Tuning an antibody Fv against a DUF5329 protein

The antibody covers two loops and a neighboring lysine-rich helical face of a DUF5329 domain-containing protein from Pseudomonadota. Every verdict on binding here is drawn from computed structures, with nothing measured.

Target: MKKTLIATLAVALWSSGTAFATAPDATRTEVTRLLDAVEKSQCQFNRNGSWHDAKAARAHLQKKYDYLDKKKMLTNTESFIERGATGSSMSGDPYQMRCPGTAVVNSADWLKAELARVRK

Starting Fv: VH: EVQLVQSGAEVKKPGASVKVSCKASGYTFTDYAIHWVRQAPGQGLEWIGYIYPANGKTTYRRKFQGRVTMTADTSTSTVYMELSSLRSEDTAVYYCARLNIDDGIGADKDYWGQGTLVTVSS VL: DVQVTQSPSSLSASVGDRVTITCRSSQSLYKSDIGDALSWYLHKPGKAPQLLIYEASSRASGVPDRFSGSGSGTDFTLTISSLQPEDFATYYCQQYKSTPFTFGQGTKVEIK

Predicted complex (target, then binder):
């Protein structure tokens, strides 16, 4: 059931803004695919003790990506997961995913598994 | 549109407690921590601690540990800071704030309450 | 605890002057998810503090471009390129690398 990463590929990646704020194109593509997977996942996302639906999770992770990209802190997709999707920098609490029928996992682990799937 | 509105000025005697309220509006209350900062007369700004309303998690500066309690009421979108065993050096303006440092998102704005003067005098 | 120390403690200046204020941290303020965890505030009596700069160099919403921040690691600078009448105030740096999120002692900028 490969919903079509095509729509997200066309939209998020063609920003040709100023050079000082861009991640590599391959990274932008992979992150877009990861965020699409989060949005389609039917999972909930825990941030600082509150469980959010998949749409809210996608939106939050998109803000983290955009911020890290603007600050030139992204070199690859793994760096996005490590720097932006692992946990709260203020509280130190890990971000978590809760998916129907499965145990709660850290969001970083869920995203690493999804990245491996995306790269096949 | 984001607003933090604090309760009014308080006058207390040494040894008493004070509870200052901070009512939030204009945003999703449980998405952000609320910090408390004070300024005593003639002094600089001093960070006291924060609370995450979603789960009630708090972190306090060590000098206030044991004397400060922060709570949140999600039904009224209100945070409270209670400071007990008051001393004259606790005389200060107390601010609540939604600082832009929450959760590493890099928001470009923060929001402060108007301040609450607490006076401790014998 | 991370300590931040400002220099100078006070200064006198005229409208139009270039003003620099420094903030030195006892530890590096670098964080892997946000960069340098250092903000600058303007504070006037009877008003809440006003955020000017966050993450060392990012200007807050609505802050005039005469305010700029620079530095990294342990050494940071706030610059006001051309001082205006409304800029006479006390300035604070704040670190948010780790709790307690300490402020500097303040720098009072006074009219000459």
């Amino acid at each position: 059931m490969k919903k079509t990463l095509i729509a997200t590929l066309a939209v998020a990646l063609w920003s040709s803004g100023t050079a000082f704020a861009t991640a590599p194109d391959a990274t932008r593509t992979e992150v877009t695919r990861l965020l699409d997977a989060v949005e389609k996942s039917q999972c909930q996302f825990n941030r600082n003790g509150s469980w959010h639906d998949a749409k809210a999770a996608r939106a939050h992770l998109q803000k983290k990506y955009d911020y890290l990209d603007k600050k030139k802190m992204l070199t690859n997709t793994e760096s996005f997961i490590e720097r932006g999707a692992t946990g709260s920098s203020m509280s130190g609490d890990p971000y978590q995913m809760r998916c129907p029928g499965t145990a709660v996992v850290n969001s970083a682990d869920w995203l690493k598994a999804e990245l491996a799937r995306v790269r096949k | 549109e984001v607003q933090l509105v604090q309760s009014g000025a308080e006058v207390k005697k040494p040894g008493a407690s004070v509870k200052v309220s901070c009512k939030a509006s204009g945003y999703t209350f449980t998405d952000y921590a609320i910090h408390w900062v004070r300024q005593a007369p003639g002094q600089g700004l001093e960070w006291i601690g924060y609370i995450y309303p979603a789960n009630g998690k708090t972190t306090y500066r060590r000098k206030f540990q044991g004397r400060v309690t922060m709570t949140a009421d999600t039904s009224t979108s209100t945070v409270y800071m209670e400071l007990s065993s008051l001393r004259s050096e606790d005389t200060a303006v107390y601010y609540c704030a939604r600082l832009n440092i929450d959760d590493g998102i890099g928001a470009d704005k923060d929001y402060w309450g108007q301040g609450t003067l607490v006076t401790v005098s014998s | 605890d991370v300590q931040v120390t400002q220099s100078p403690s006070s200064l006198s200046a005229s409208v139009g002057d270039r003003v620099t204020i420094t903030c030195r941290s006892s530890q590096s303020l670098y964080k892997s998810d946000i960069g340098d965890a250092l903000s600058w505030y303007l504070h006037k009596p009877g008003k809440a503090p006003q955020l000017l700069i966050y993450e060392a160099s990012s200007r807050a919403s609505g802050v005039p471009d005469r305010f700029s921040g620079s530095g990294s690691g342990t050494d940071f600078t706030l610059t006001i390129s051309s001082l205006q009448p409304e800029d006479f105030a006390t300035y604070y740096c704040q670190q948010y690398k780790s709790t307690p999120f300490t402020f500097g002692q303040g720098t009072k900028v006074e009219i000459k």

Numbering is sequential along each chain. Binder residues are marked VH or VL, and unmarked residues are the target's. Each mutant is built on and compared with the reference, the best design so far.

Problem: VH K57 forms a salt bridge with D93, and VL I34 rests against Y67. VH D103 pairs with R47 and hydrogen-bonds to H60, S88 and Y95. What does VH K57->R + VH D103->F + VL I34->G do?

Solution: It is expected to hurt greatly. Arginine keeps the D93 bridge, but phenylalanine lies against H60 and K64 without the aspartate's side-chain bonds, and glycine gives up Y67. Either loss could be responsible.

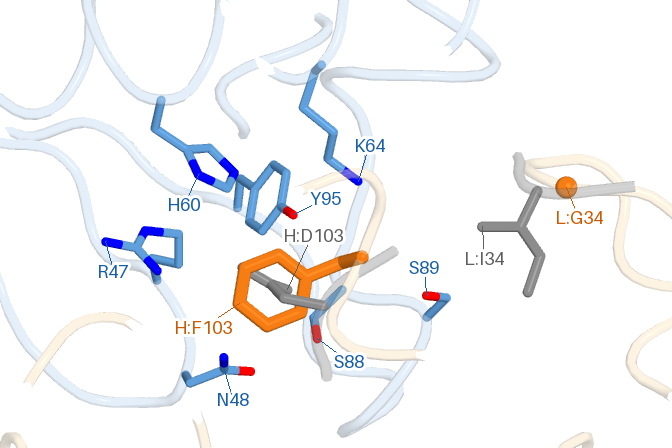
VH D103->F and VL I34->G are shown with target R47, H60, K64 and Y95, with old side chains gray, new ones orange and target residues blue. Throughout, dashed lines are the polar contacts of just the one model drawn; the text follows the consensus of the predictions, so the two can differ.

Problem: VH N55 bonds to the N48 backbone and touches G49, while VL D33 hydrogen-bonds to S89. How does VH N55->Y + VL D33->H fare?

Solution: It is computed to be about neutral, so the reference stays. Tyrosine covers N48 and G49 and bonds to D93, while histidine touches S89 without a hydrogen bond. Gains and losses may cancel.

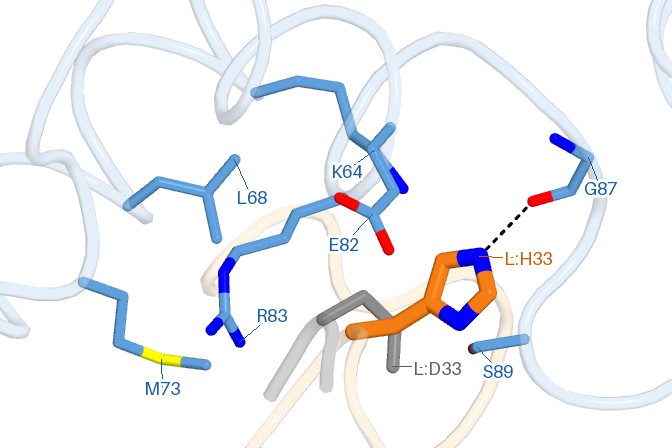
VL D33->H is shown with target K64, R83 and S89.

Problem: VH Y52 bonds to N48 and lies against both N48 and M90. VL I34 contacts Y67. What follows from VH Y52->N + VL I34->N?

Solution: The pair is computed to be unfavorable. VH N52 bonds to the N48 backbone but leaves M90, and VL N34 only grazes Y67. Reduced nonpolar contact is a plausible cause.

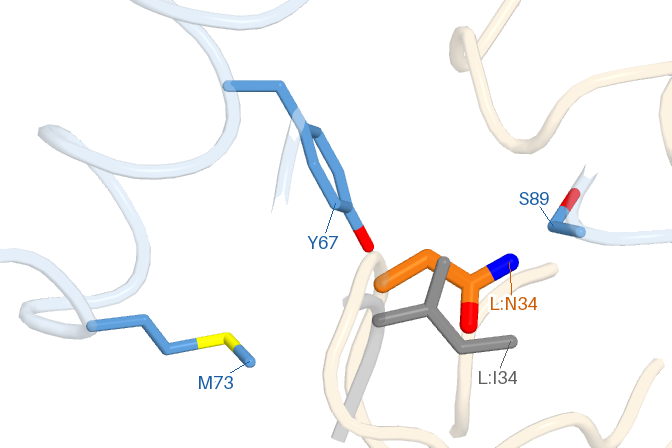
VL I34->N appears with target Y67, M73 and S89.

Problem: The rings of VH Y50 and VH Y52 both meet M90. What about VH Y50->T + VH Y52->T?

Solution: This is expected to hurt. VH T50 has no lasting contact, VH T52 touches only N48, and VH I101 also loses M90. Threonines are probably too short to enclose the methionine.

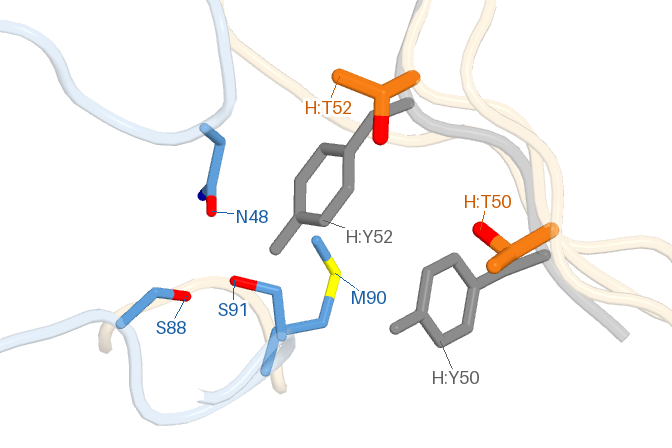
VH Y50->T and VH Y52->T are drawn with target N48 and M90.

Problem: VH N55 meets the N48 backbone and G49, and the VL S32 backbone bonds to R83. What is the effect of VH N55->R + VL S32->H?

Solution: The mutant is expected to help and becomes the reference. Arginine keeps G49 but drops the N48 bond, histidine retains the backbone bond, and VL D33 now leans on R83. That added packing may contribute, though neither change can be credited alone.

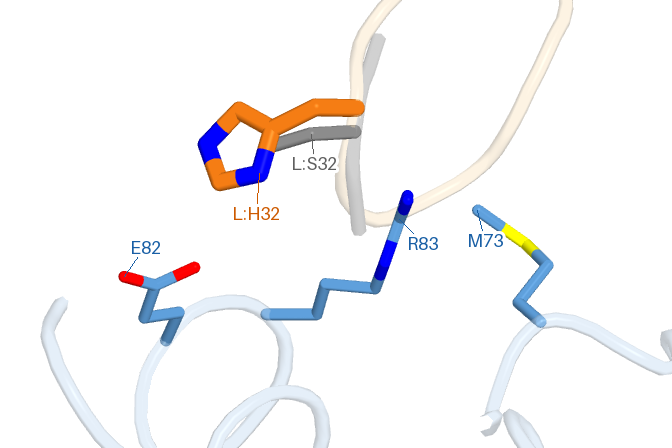
VL S32->H is shown with target M73, E82 and R83.

Problem: VH H35 contacts M90, while VH D102 only brushes N48, S88 and M90. How does VH H35->I + VH D102->L compare?

Solution: It is computed to be unfavorable. Leucine reaches M90, but isoleucine does not, and VH D103 loses its R47 salt bridge and H60 packing. The new hydrophobic contact apparently cannot repay these losses.

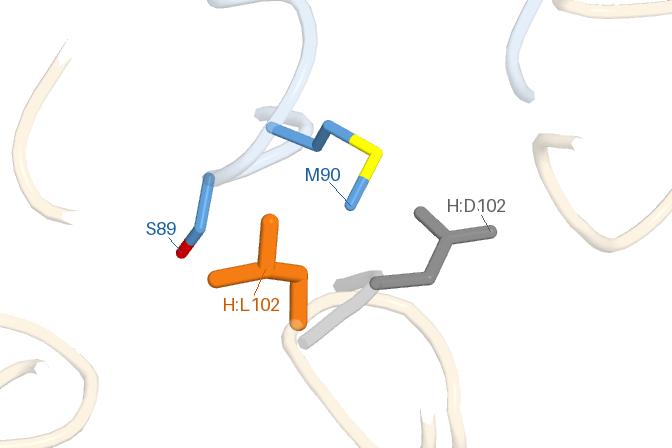
VH D102->L appears with target S89 and M90, with the old binder overlaid on the new pose.

Problem: VH R55 rests on G49. VH D103 pairs with R47, touches H60 and bonds to N48 and S88. What comes of VH R55->K + VH D103->T?

Solution: Together they are expected to hurt. Lysine preserves the G49 contact, whereas threonine hardly reaches H60. Removing the carboxylate from its polar partners is the likelier cause.

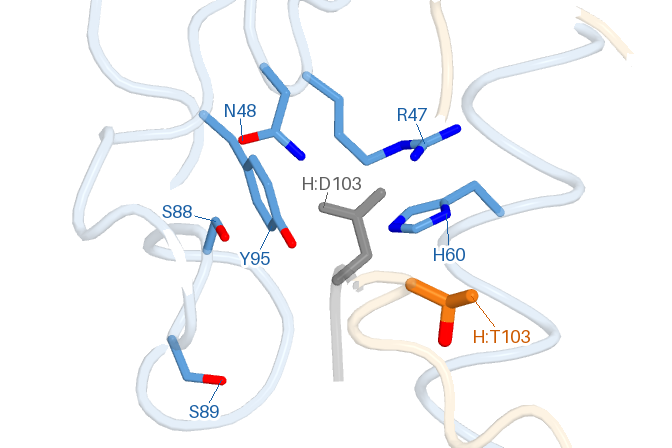
VH D103->T is drawn with target R47, N48, H60 and S88.

Problem: VH D31 holds R47 through a salt bridge and a backbone bond, and VH A54 touches S50. What happens with VH D31->E + VH A54->G?

Solution: The result is computed to be unfavorable. Glutamate keeps only the backbone bond, and glycine nearly loses S50. This suggests that side-chain length matters here, even when charge is conserved.

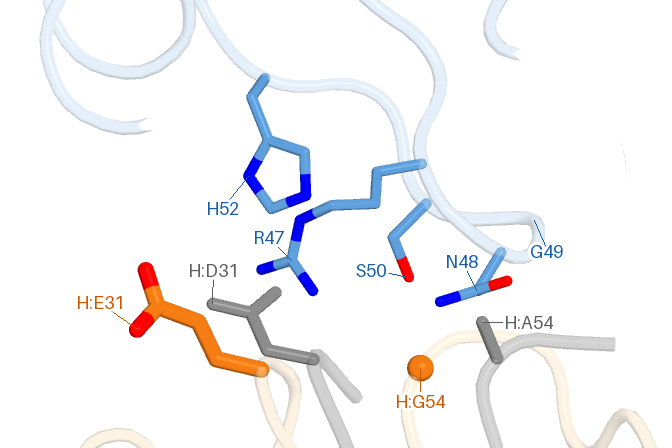
VH D31->E and VH A54->G appear with target R47, S50 and H52.

Problem: VH G106 skims Y67, the VL H32 backbone bonds to R83, and VL S57 has no stable target partner. What does VH G106->D + VL H32->Y + VL S57->T bring?

Solution: Computed to be favorable, all three changes enter the reference. Tyrosine adds packing against E82 and R83, while the other two make no lasting contact. VH D102 gains bonds to N48, S88 and the S89 backbone as VH D103 loses some packing. The ring, the rearranged loop or the extra negative charge might each contribute.

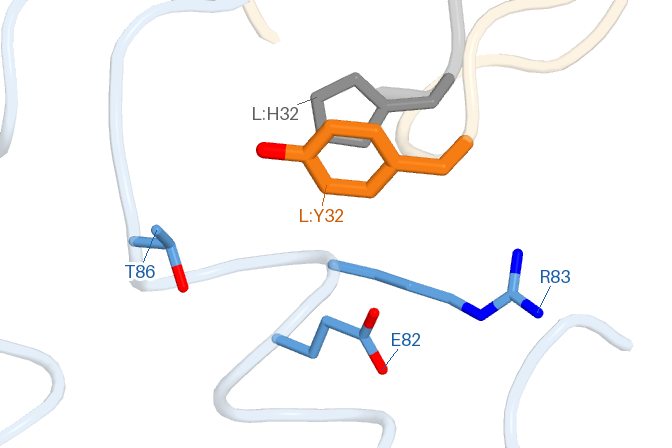
VL H32->Y is shown with target E82, R83 and T86.

Problem: Neither VH D106 nor VL K97 consistently touches the target. How does VH D106->N + VL K97->R turn out?

Solution: It is expected to hurt badly. Asparagine just grazes Y67 and arginine finds no partner, yet VH D102 loses its bonds to N48, S88 and S89. An indirect effect on loop shape or charge seems likely.

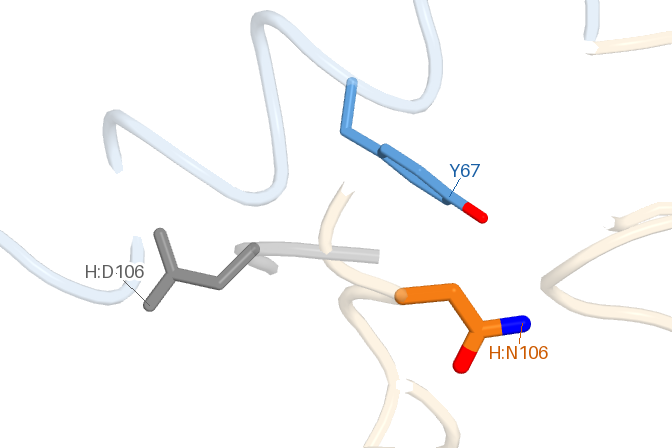
VH D106->N appears with target Y67, with the old binder overlaid on the new pose.

Problem: VH Y50 sits against M90, and VL Y30 lightly brushes M73 and R83. What about VH Y50->W + VL Y30->M?

Solution: This pair is computed to be strongly unfavorable. Tryptophan meets S91 instead of M90, VL M30 makes no stable contact, and VH D102 loses bonds to the S88–M90 stretch. The larger ring may fit poorly beside that loop.

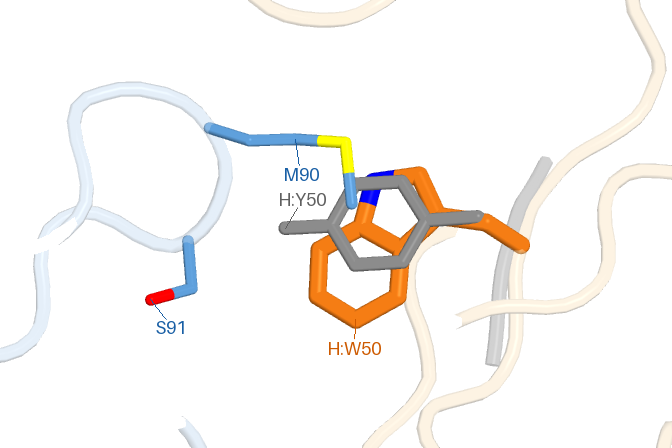
VH Y50->W is drawn with target M90 and S91.

Problem: VL D36 has no regular target partner, while VL F101 contacts M90. What does VL D36->F + VL F101->L do?

Solution: It is expected to hurt. Neither new side chain engages the target, and VH D102 loses its hold on S89 and M90. A looser fit around M90 may outweigh a new salt bridge from VH D106 to K63.

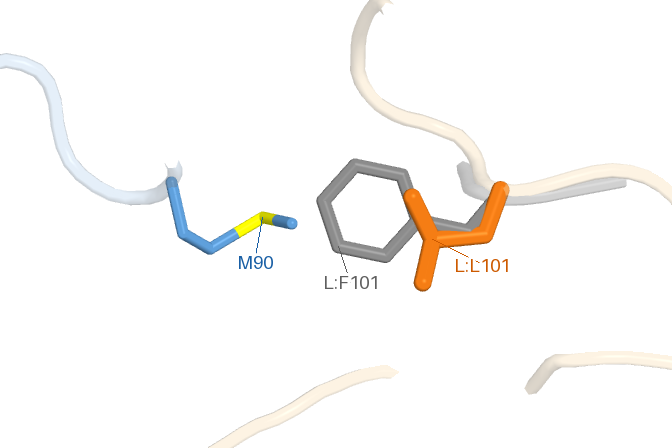
VL F101->L is shown with target M90.

Problem: VH Y52 bonds to N48 and shares M90 with VL F101, while VL D36 lacks a lasting contact. What results from VH Y52->Q + VL D36->W + VL F101->L?

Solution: Little difference is expected, and the reference stands. Glutamine touches N48, tryptophan stays unengaged, and this time leucine reaches M90. New bonds from VL Y32 to G87 and VL D33 to K64 may offset the losses around M90, so the two original rings appear replaceable in some settings.

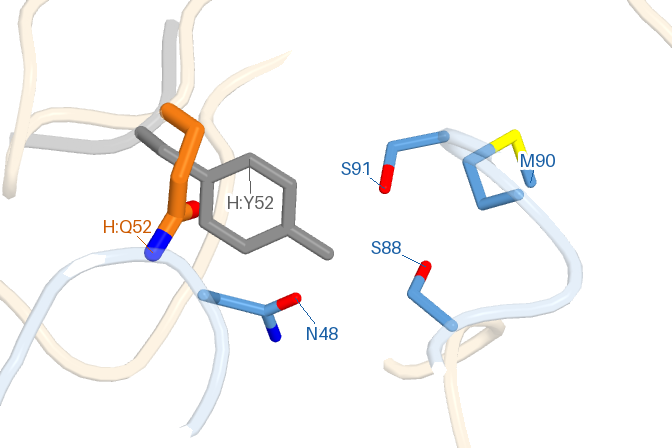
VH Y52->Q appears with target N48, S88 and M90.

Problem: VH N100 makes no persistent contact, and VL Y32 lies against E82 and R83. How does VH N100->D + VL Y32->S fare?

Solution: This mutant is computed to be favorable and becomes the reference. Serine keeps only the backbone bond to R83, and aspartate has no direct partner. Elsewhere, VH D31 bonds to H52, and the backbones of VL D33 and VL I34 bond to K64 and Y67, respectively. Added negative charge may suit the lysine-rich helix, but the changed residues' own contacts do not explain the gain.

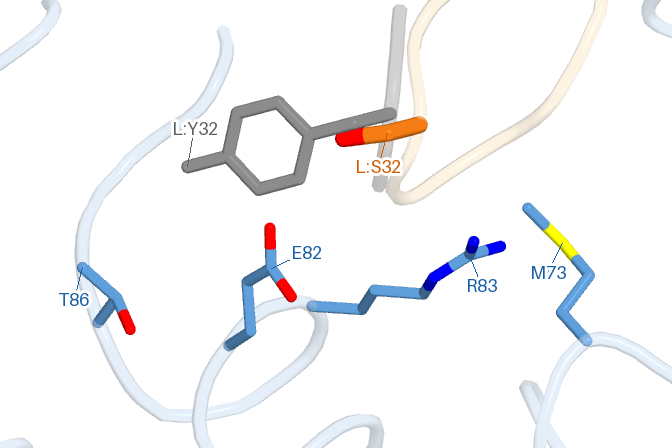
VL Y32->S is drawn with target M73, E82 and R83.

Problem: VH Y52 engages N48 and M90, while VL E55 bonds to Y67 and forms a salt bridge with K71. What follows from VH Y52->V + VL E55->Y?

Solution: The combination is expected to hurt severely. Valine retains only packing with N48, and tyrosine only packing with Y67. The lost polar bonds and thinner cover over M90 are both plausible causes.

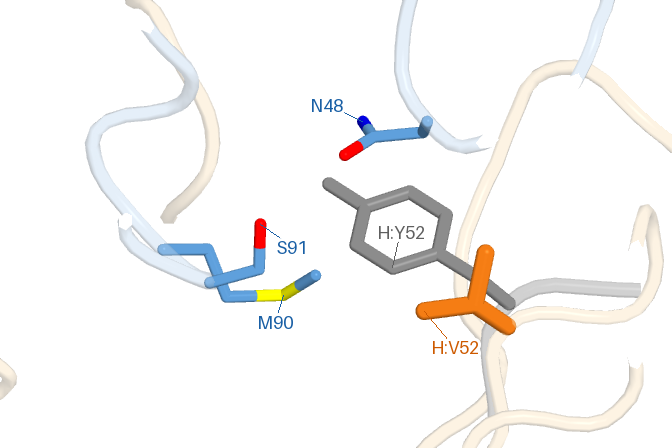
VH Y52->V is shown with target N48, M90 and S91.

The best design overall carries VH N55->R + VH N100->D + VH G106->D + VL S57->T, with VL position 32 back at serine. Its interface is confidently modelled, and it is predicted to bind far better than the start.

Final Fv: VH: EVQLVQSGAEVKKPGASVKVSCKASGYTFTDYAIHWVRQAPGQGLEWIGYIYPARGKTTYRRKFQGRVTMTADTSTSTVYMELSSLRSEDTAVYYCARLDIDDGIDADKDYWGQGTLVTVSS VL: DVQVTQSPSSLSASVGDRVTITCRSSQSLYKSDIGDALSWYLHKPGKAPQLLIYEATSRASGVPDRFSGSGSGTDFTLTISSLQPEDFATYYCQQYKSTPFTFGQGTKVEIK

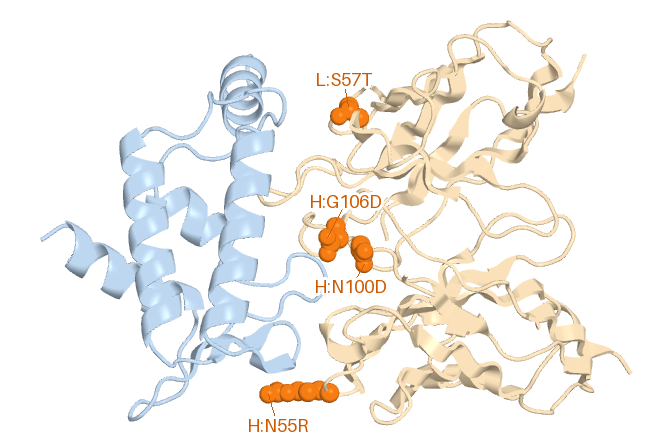
The final complex shows the target in pale blue and the binder in pale orange, with side chains that differ from the start as orange spheres.

The predictions favor a snug, largely aromatic pocket for target M90, made from VH H35, VH Y50, VH Y52, VH I101 and VL F101. Around it they favor matched polar partners: VH D102 for N48 and S88, VH K57 for D93, and VL E55 for Y67 and K71, with aspartate kept at VH positions 31 and 103. Nonpolar VH I105 and VL I34 cover the helix, and an acidic VH CDR3 loop appears to suit its lysines. VL position 32 holds R83 through its backbone and accepts varied side chains.

Because the changes come in groups, single-position lessons remain inferences. The predictions argue against stripping aspartates from that CDR3 loop, shrinking or enlarging VH Y50, shortening VL I34, removing the charge of VL E55, or opening the M90 pocket without compensating contacts.